A surface made largely of glycine-rich loops offers a binder few large side chains to grip. The target here, a Bet v I/Major latex protein domain-containing protein from Selaginella moellendorffii, presented such a site, with prolines, scattered hydrophobic residues and several charges among the glycines. A binder had to cover the nonpolar patches without stranding polar groups away from water.

Target sequence: MVAGSVATELQIKVPLERVWKAIKDSNNMFPKALPDAFTSVQTVEGDGKVGSVRLVHFGPGTYAKEKLESLDESNHSVVLSTIEGGPIGSLFSSQTATISLKPVEDSGTKVTWSIAYDSLVEDPPLDRMKGNAEKIMRGVEAYLLSNKDYTE

Starting minibinder, 76 residues: MSEEEREELRDFIRKFYKESEEDGDDDEALEELREILRRFVKSEEEYEEIVEFFERRRGEDLFMPVVALISYLLNQ

Predicted structure:
Amino acid sequence: MVAGSVATELQIKVPLERVWKAIKDSNNMFPKALPDAFTSVQTVEGDGKVGSVRLVHFGPGTYAKEKLESLDESNHSVVLSTIEGGPIGSLFSSQTATISLKPVEDSGTKVTWSIAYDSLVEDPPLDRMKGNAEKIMRGVEAYLLSNKDYTE
Amino acid sequence: MSEEEREELRDFIRKFYKESEEDGDDDEALEELREILRRFVKSEEEYEEIVEFFERRRGEDLFMPVVALISYLLNQ
């Protein structure tokens, strides 16, 4: 197994606090923003706070269980580990994602999405993982720009 | 599932990952996936649901859904 990490960074045209509210409500937000990618997202263990586990469904036989490892209000950072499904067992023996937000001028947000992993394969698909993260955040951007959710 | 079968599924992911990078031949990979599903999914109903899901989404980047599906089979 080979430990590693990959990160991508993008700017979206939505104010930081609105993006942060949306990310904290991602169980409801992701199925609305990307209905073709997320069939459902539901907390299945715990109360939705740190330590909770959520079940993310992408379609028949395609799911991930993710544990909320930390939520940092001061730094607008969230850490989720995949404990079952997703790439676990096929690509990785462990995976942890961190999403961090910083404000940019003109009321935008810089999003950094990083993934730390222990790989079961020699050359994990880093560009595809970065592209997937970018695709998700572009979908979130489009949703927020065309809707009024999370404006308060 | 035997350990040999588990390695076969991991080998498929390595091959699928490599073939997807080389562009334009998802049809061969998806056909191999269908053969894998026939071998490892016991329910005909589940098999048809999964195949229909991937057929409905042809033309999309299906790499991560395939990765998740193989992980699901490995957890059976």

None of these binders was made or assayed; all structures and binding effects are computed predictions. The starting design served as the first running best, and residues belong to the binder unless assigned to the target.

## Design 1

I50V/F53L/Y72F was predicted to destabilize the complex severely. In helix 3, I50 had rested on target P60 and F53 on target F58, G59 and P60, while Y72 in helix 4 had met target G61 and Y63. Trimming all three may have weakened the hold on this stretch, but no reliable pose emerged to show how.

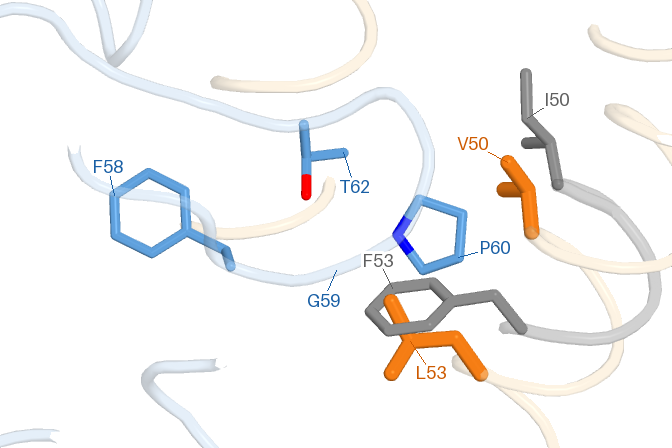
F53L and I50V near target F58, G59, P60 and T62, with old side chains gray, new ones orange and target residues blue. Only one of the repeated predictions is pictured each time, with dashes for its possible hydrogen bonds; the text follows the consensus of the predictions, so the two can differ.

## Design 2

E49R was predicted to be tolerated, with no gain, and was not kept. Arginine lay against target P60 as glutamate had, suggesting that charge mattered little there. Elsewhere, K18 gained a salt bridge to target D123 and M64 reached target N132, without net benefit.

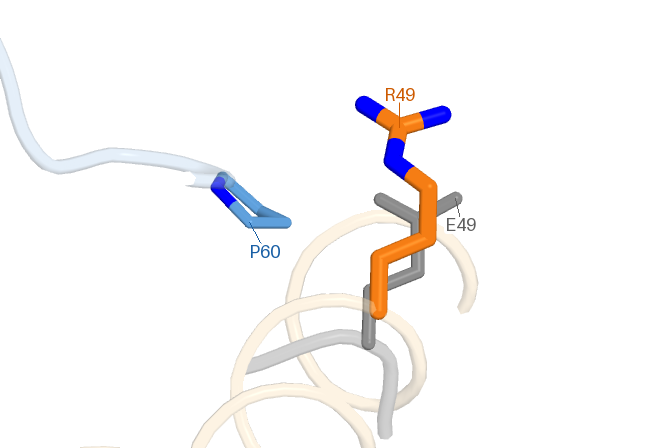
E49R beside target P60.

## Design 3

For E21D/S71D, the prediction was heavy damage. E21 had only grazed target R128, whereas S71 had hydrogen-bonded to target S90 and the backbone of target G86 and I88. The variant could not be placed with confidence. A larger, charged group probably fitted that loop poorly, although S71D was not tried alone.

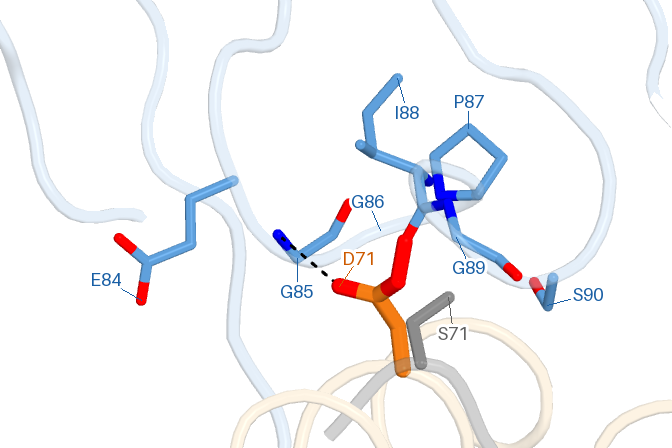
S71D at target residues E84 through S90.

## Design 4

E49A/F53L was predicted to be damaging. Alanine still touched target P60, and leucine retained target G59 and P60 but no longer reached target F58. Losing that aromatic pairing is one possible cost, though it cannot be separated from the shortening at position 49.

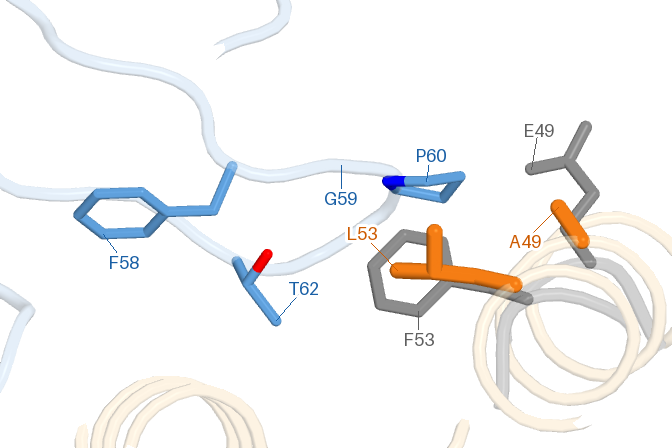
F53L and E49A with target F58, G59, P60 and T62.

## Design 5

The pair D61T/Y72F was predicted to destabilize the complex greatly. It removed the loop carboxylate that had paired with target R128, and the hydroxyl from the ring lying against target G61 and Y63. No dependable binding mode remained. Both designs containing Y72F ended this way, which cast suspicion on that replacement without isolating it.

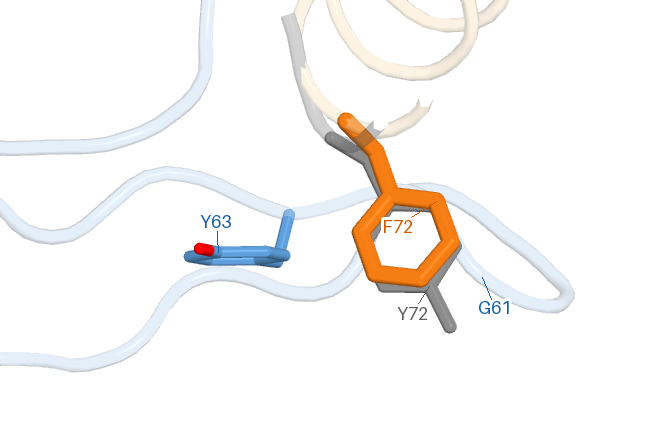
Y72F next to target G61 and Y63.

## Design 6

I50L/F53H/L69V was predicted to leave stability about unchanged, so the running best stood. L50 and H53 both met target P60, histidine gave up target F58 and G59, and position 69 shifted from target G61 to T62. Contact between position 53 and target F58 therefore seemed dispensable, at least in this combination.

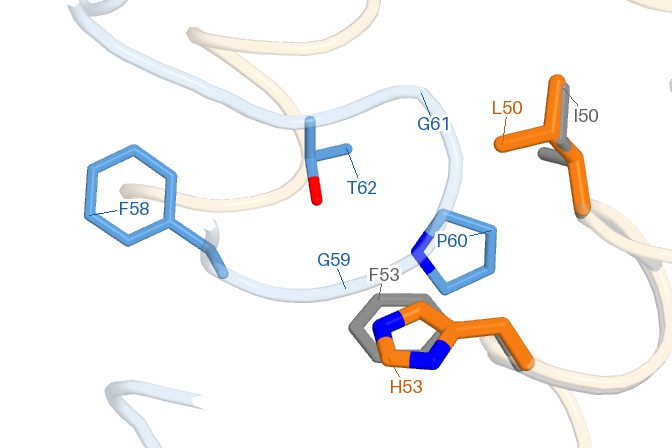
F53H and I50L along target F58 through T62.

## Design 7

Together, E49F/D61S/Y72K were predicted to destabilize the complex. F49 stayed on target P60, but serine lost the salt bridge to target R128. Lysine exchanged the tyrosine's packing for a hydrogen bond to the backbone of target G61. That bond, and a new one from S20 to target R128, apparently did not repay the losses.

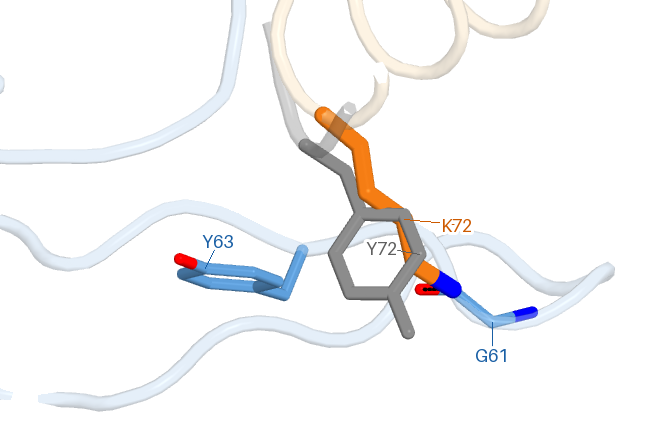
Y72K beside target G61 and Y63.

## Design 8

F63L/M64F/P65Y was predicted to stabilize the complex greatly, and became the running best. L63 kept target P125 and R128 while releasing target L91. Where methionine had merely brushed target N132, F64 lay against target R128, M129 and N132. Proline had hardly reached target T62, but Y65 packed against target F58 and hydrogen-bonded to the backbone of target D36. Elsewhere, I13 met target S90, and S20 and N75 hydrogen-bonded to target R128 and E84, respectively.

Two underused positions now carried rings that reached the target, and removing proline may also have steadied helix 4. The credit belongs to the three replacements jointly.

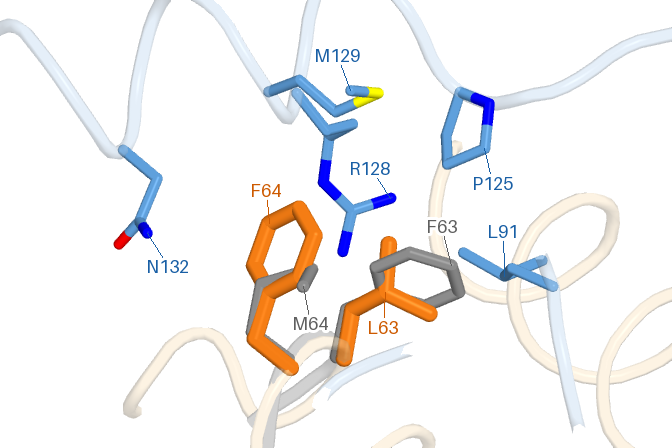
F63L and M64F among target L91, P125, R128, M129 and N132.

## Design 9

On this new background, A68M was predicted to be tolerated but neutral, and was not retained. Methionine kept alanine's contacts with target T62 and G86 and added target F58. Meanwhile Y65 gained target T62 but lost its bond to target D36, so the changes may have cancelled.

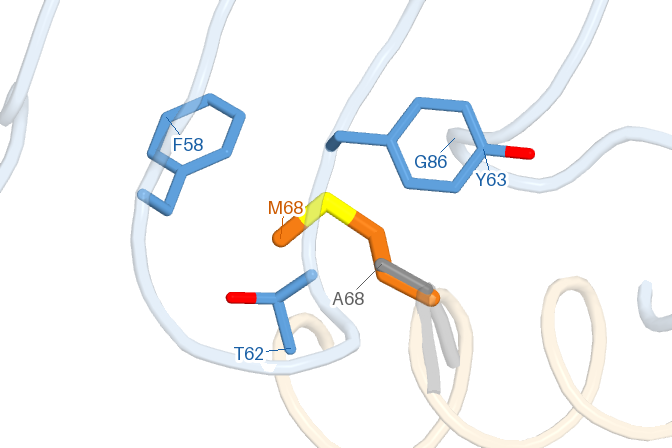
A68M with target F58, T62, Y63 and G86.

## Design 10

Adding a hydroxyl through F64Y was predicted to be damaging. The ring kept the same neighbors and even gained a hydrogen bond to the backbone of target M129, while I13 slipped off target S90. These contacts do not readily explain the result; stripping water from the hydroxyl may have cost more than its bond returned.

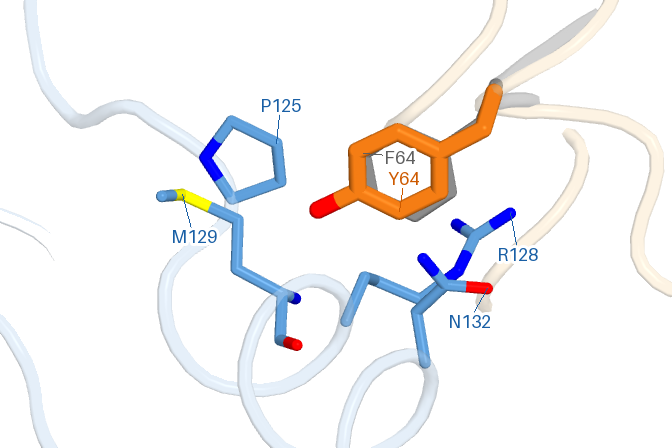
F64Y near target P125, R128, M129 and N132.

## Design 11

S71A was predicted to destabilize the complex sharply. Alanine still touched target G85, but the hydrogen bonds to target G86, I88 and S90 were gone. L69 also left target G61, and N75 lost its bond to target E84. Since only one oxygen had been removed, the serine hydroxyl appeared to anchor helix 4 to this loop, satisfying backbone groups that a methyl cannot.

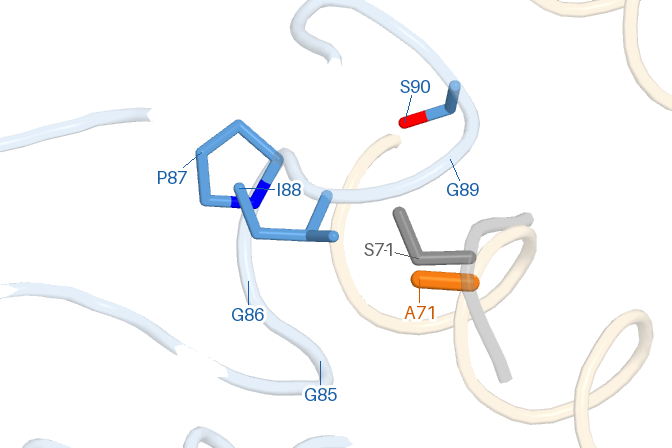
S71A against the target loop from G85 to S90.

## Design 12

The replacement Y17Q was predicted to be advantageous and was carried forward. In helix 1, tyrosine had rested on target P125 and bonded to the backbone of target D123; glutamine only skimmed target P125 and R128. R10 gained packing against target S90, while R14 left target V121 and L69 left target G61. The contacts offer no clear explanation, though shedding the ring may have let the helix settle more comfortably.

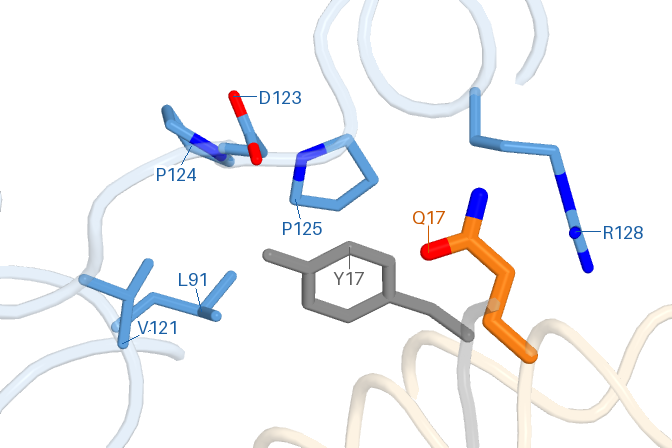
Y17Q near target L91, V121, D123, P124, P125 and R128.

## Design 13

Severe destabilization was predicted for D61E/V67I/A68D. Despite keeping the charge, E61 lost the salt bridge to target R128. I67 preserved valine's contacts, and D68 sat against target T62 and G86, where a carboxylate was probably costly to bury. Helix 1 gained contacts with target V121 and D123 but lost others with target G89, S90 and L91. No single replacement could be blamed.

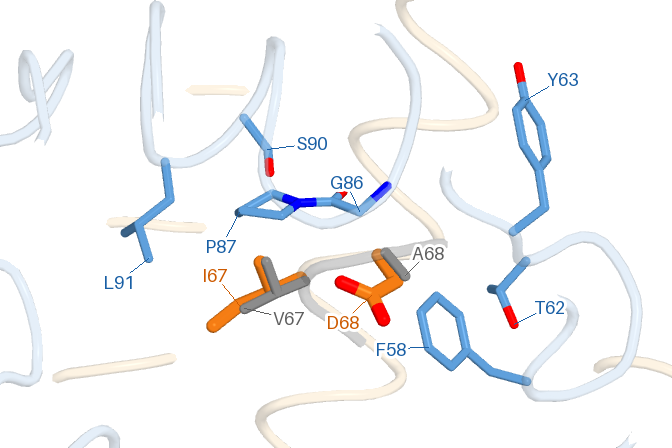
V67I and A68D with nearby target residues, including T62, G86, P87, S90 and L91.

## Design 14

R57K/A68M was predicted to stabilize the complex, giving a new running best. Lysine preserved arginine's hydrogen bond to the backbone of target D36, and methionine added target F58 and Y63 to alanine's contacts. F64 moved from target R128 and M129 to target F58, while Y65 traded its bond to target D36 for packing against target T62.

A tighter hydrophobic cluster around target F58 is a plausible reason. Yet A68M alone had been neutral in design 9, so the gain may have depended on K57 or on the Q17 background.

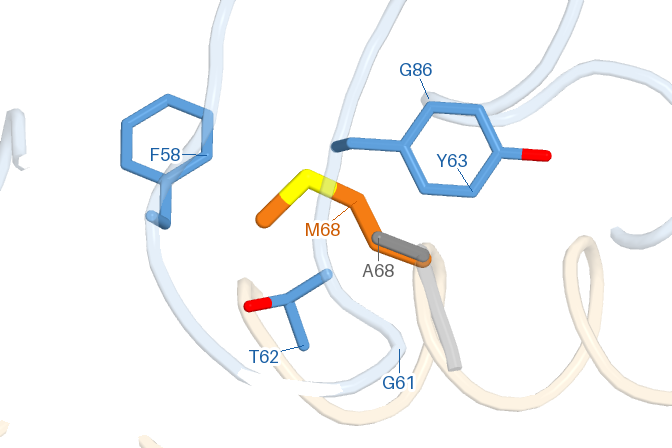
A68M among target F58, G61, T62, Y63 and G86.

## Design 15

With L63H, the complex was predicted to be destabilized. Histidine touched target P125 and R128 just as leucine had, leaving no lost contact to blame. A polar ring was perhaps a poorer match for the proline and the arginine's aliphatic stem.

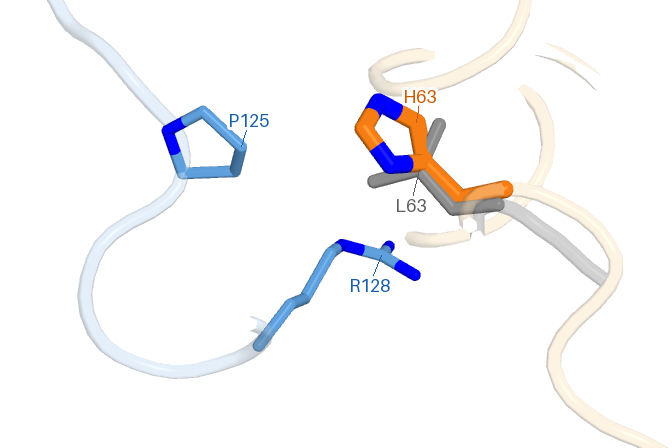
L63H beside target P125 and R128.

## Design 16

F53I/Y65W/I70V was predicted to be highly damaging. F53 and Y65 had both leaned on target F58, and I70 on target S90, but the variant yielded no trustworthy pose. Putting a branched side chain and a bulkier ring around the same target residue may have spoiled the fit, and the shorter V70 could also have contributed.

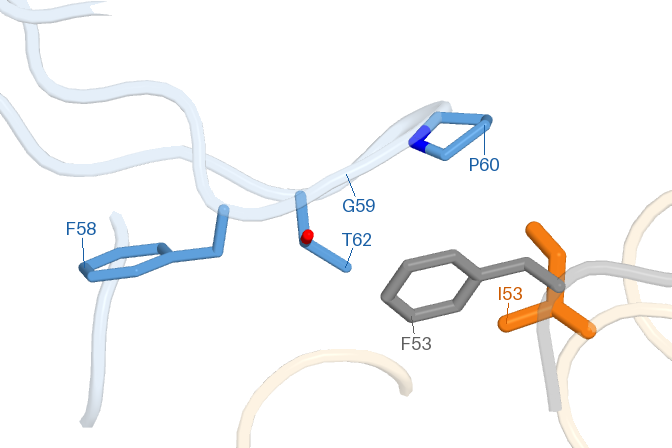
F53I near target F58, G59, P60 and T62.

## Design 17

L69I was predicted to be tolerated, with essentially no change, and was not adopted. Isoleucine pressed against target G61 and T62, which leucine had scarcely reached, while S71 lost its packing against target G85. Closer contact here seemed to buy little.

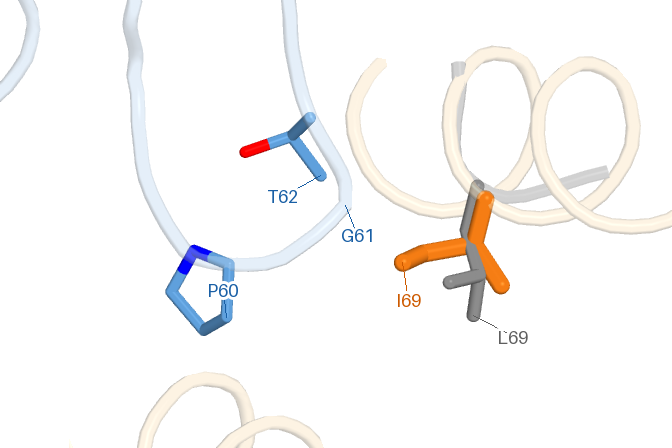
L69I alongside target P60, G61 and T62.

## The overall best

Design 14 was the overall best, carrying Y17Q/R57K/F63L/M64F/P65Y/A68M. It was predicted to form a far more stable complex than the start, with a confidently modelled interface.

Final sequence: MSEEEREELRDFIRKFQKESEEDGDDDEALEELREILRRFVKSEEEYEEIVEFFERKRGEDLLFYVVMLISYLLNQ

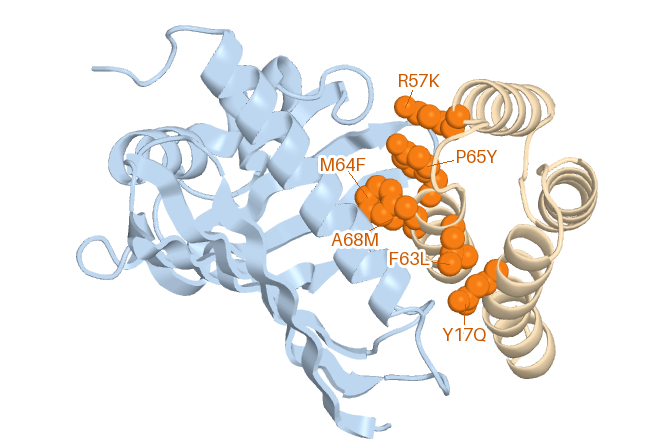
The whole final complex, with the target pale blue, the binder pale orange and side chains that differ from the start as orange spheres.

## What this target wants

The predictions favored a helix 4 anchored by a small hydroxyl side chain, S71, hydrogen-bonded into the target's G85 to S90 loop. Nonpolar V67, I70 and L74 surrounded that anchor, supported by R10 and I13 from helix 1. They also favored hydrophobic cover around target F58 through Y63, supplied by aromatic F53, F64, Y65 and Y72 and flexible M68, although most of that evidence came from combined replacements.

Near target R128, the preferred arrangement was leucine at 63 and a salt-bridging aspartate at 61; every design that changed D61 fared worse, always with other replacements present. K57 and N75 added hydrogen bonds to target D36 and E84, respectively. Glutamine was favored over tyrosine at 17, and positions 49 and 69 allowed some latitude.

The predictions argued against removing the hydroxyl at 71, adding one at 64, or placing histidine at 63. Less directly, they disfavored aspartate at 68 or 71 and giving up tyrosine at 72. An extra contact or hydrogen bond was, by itself, a poor guide to predicted stability.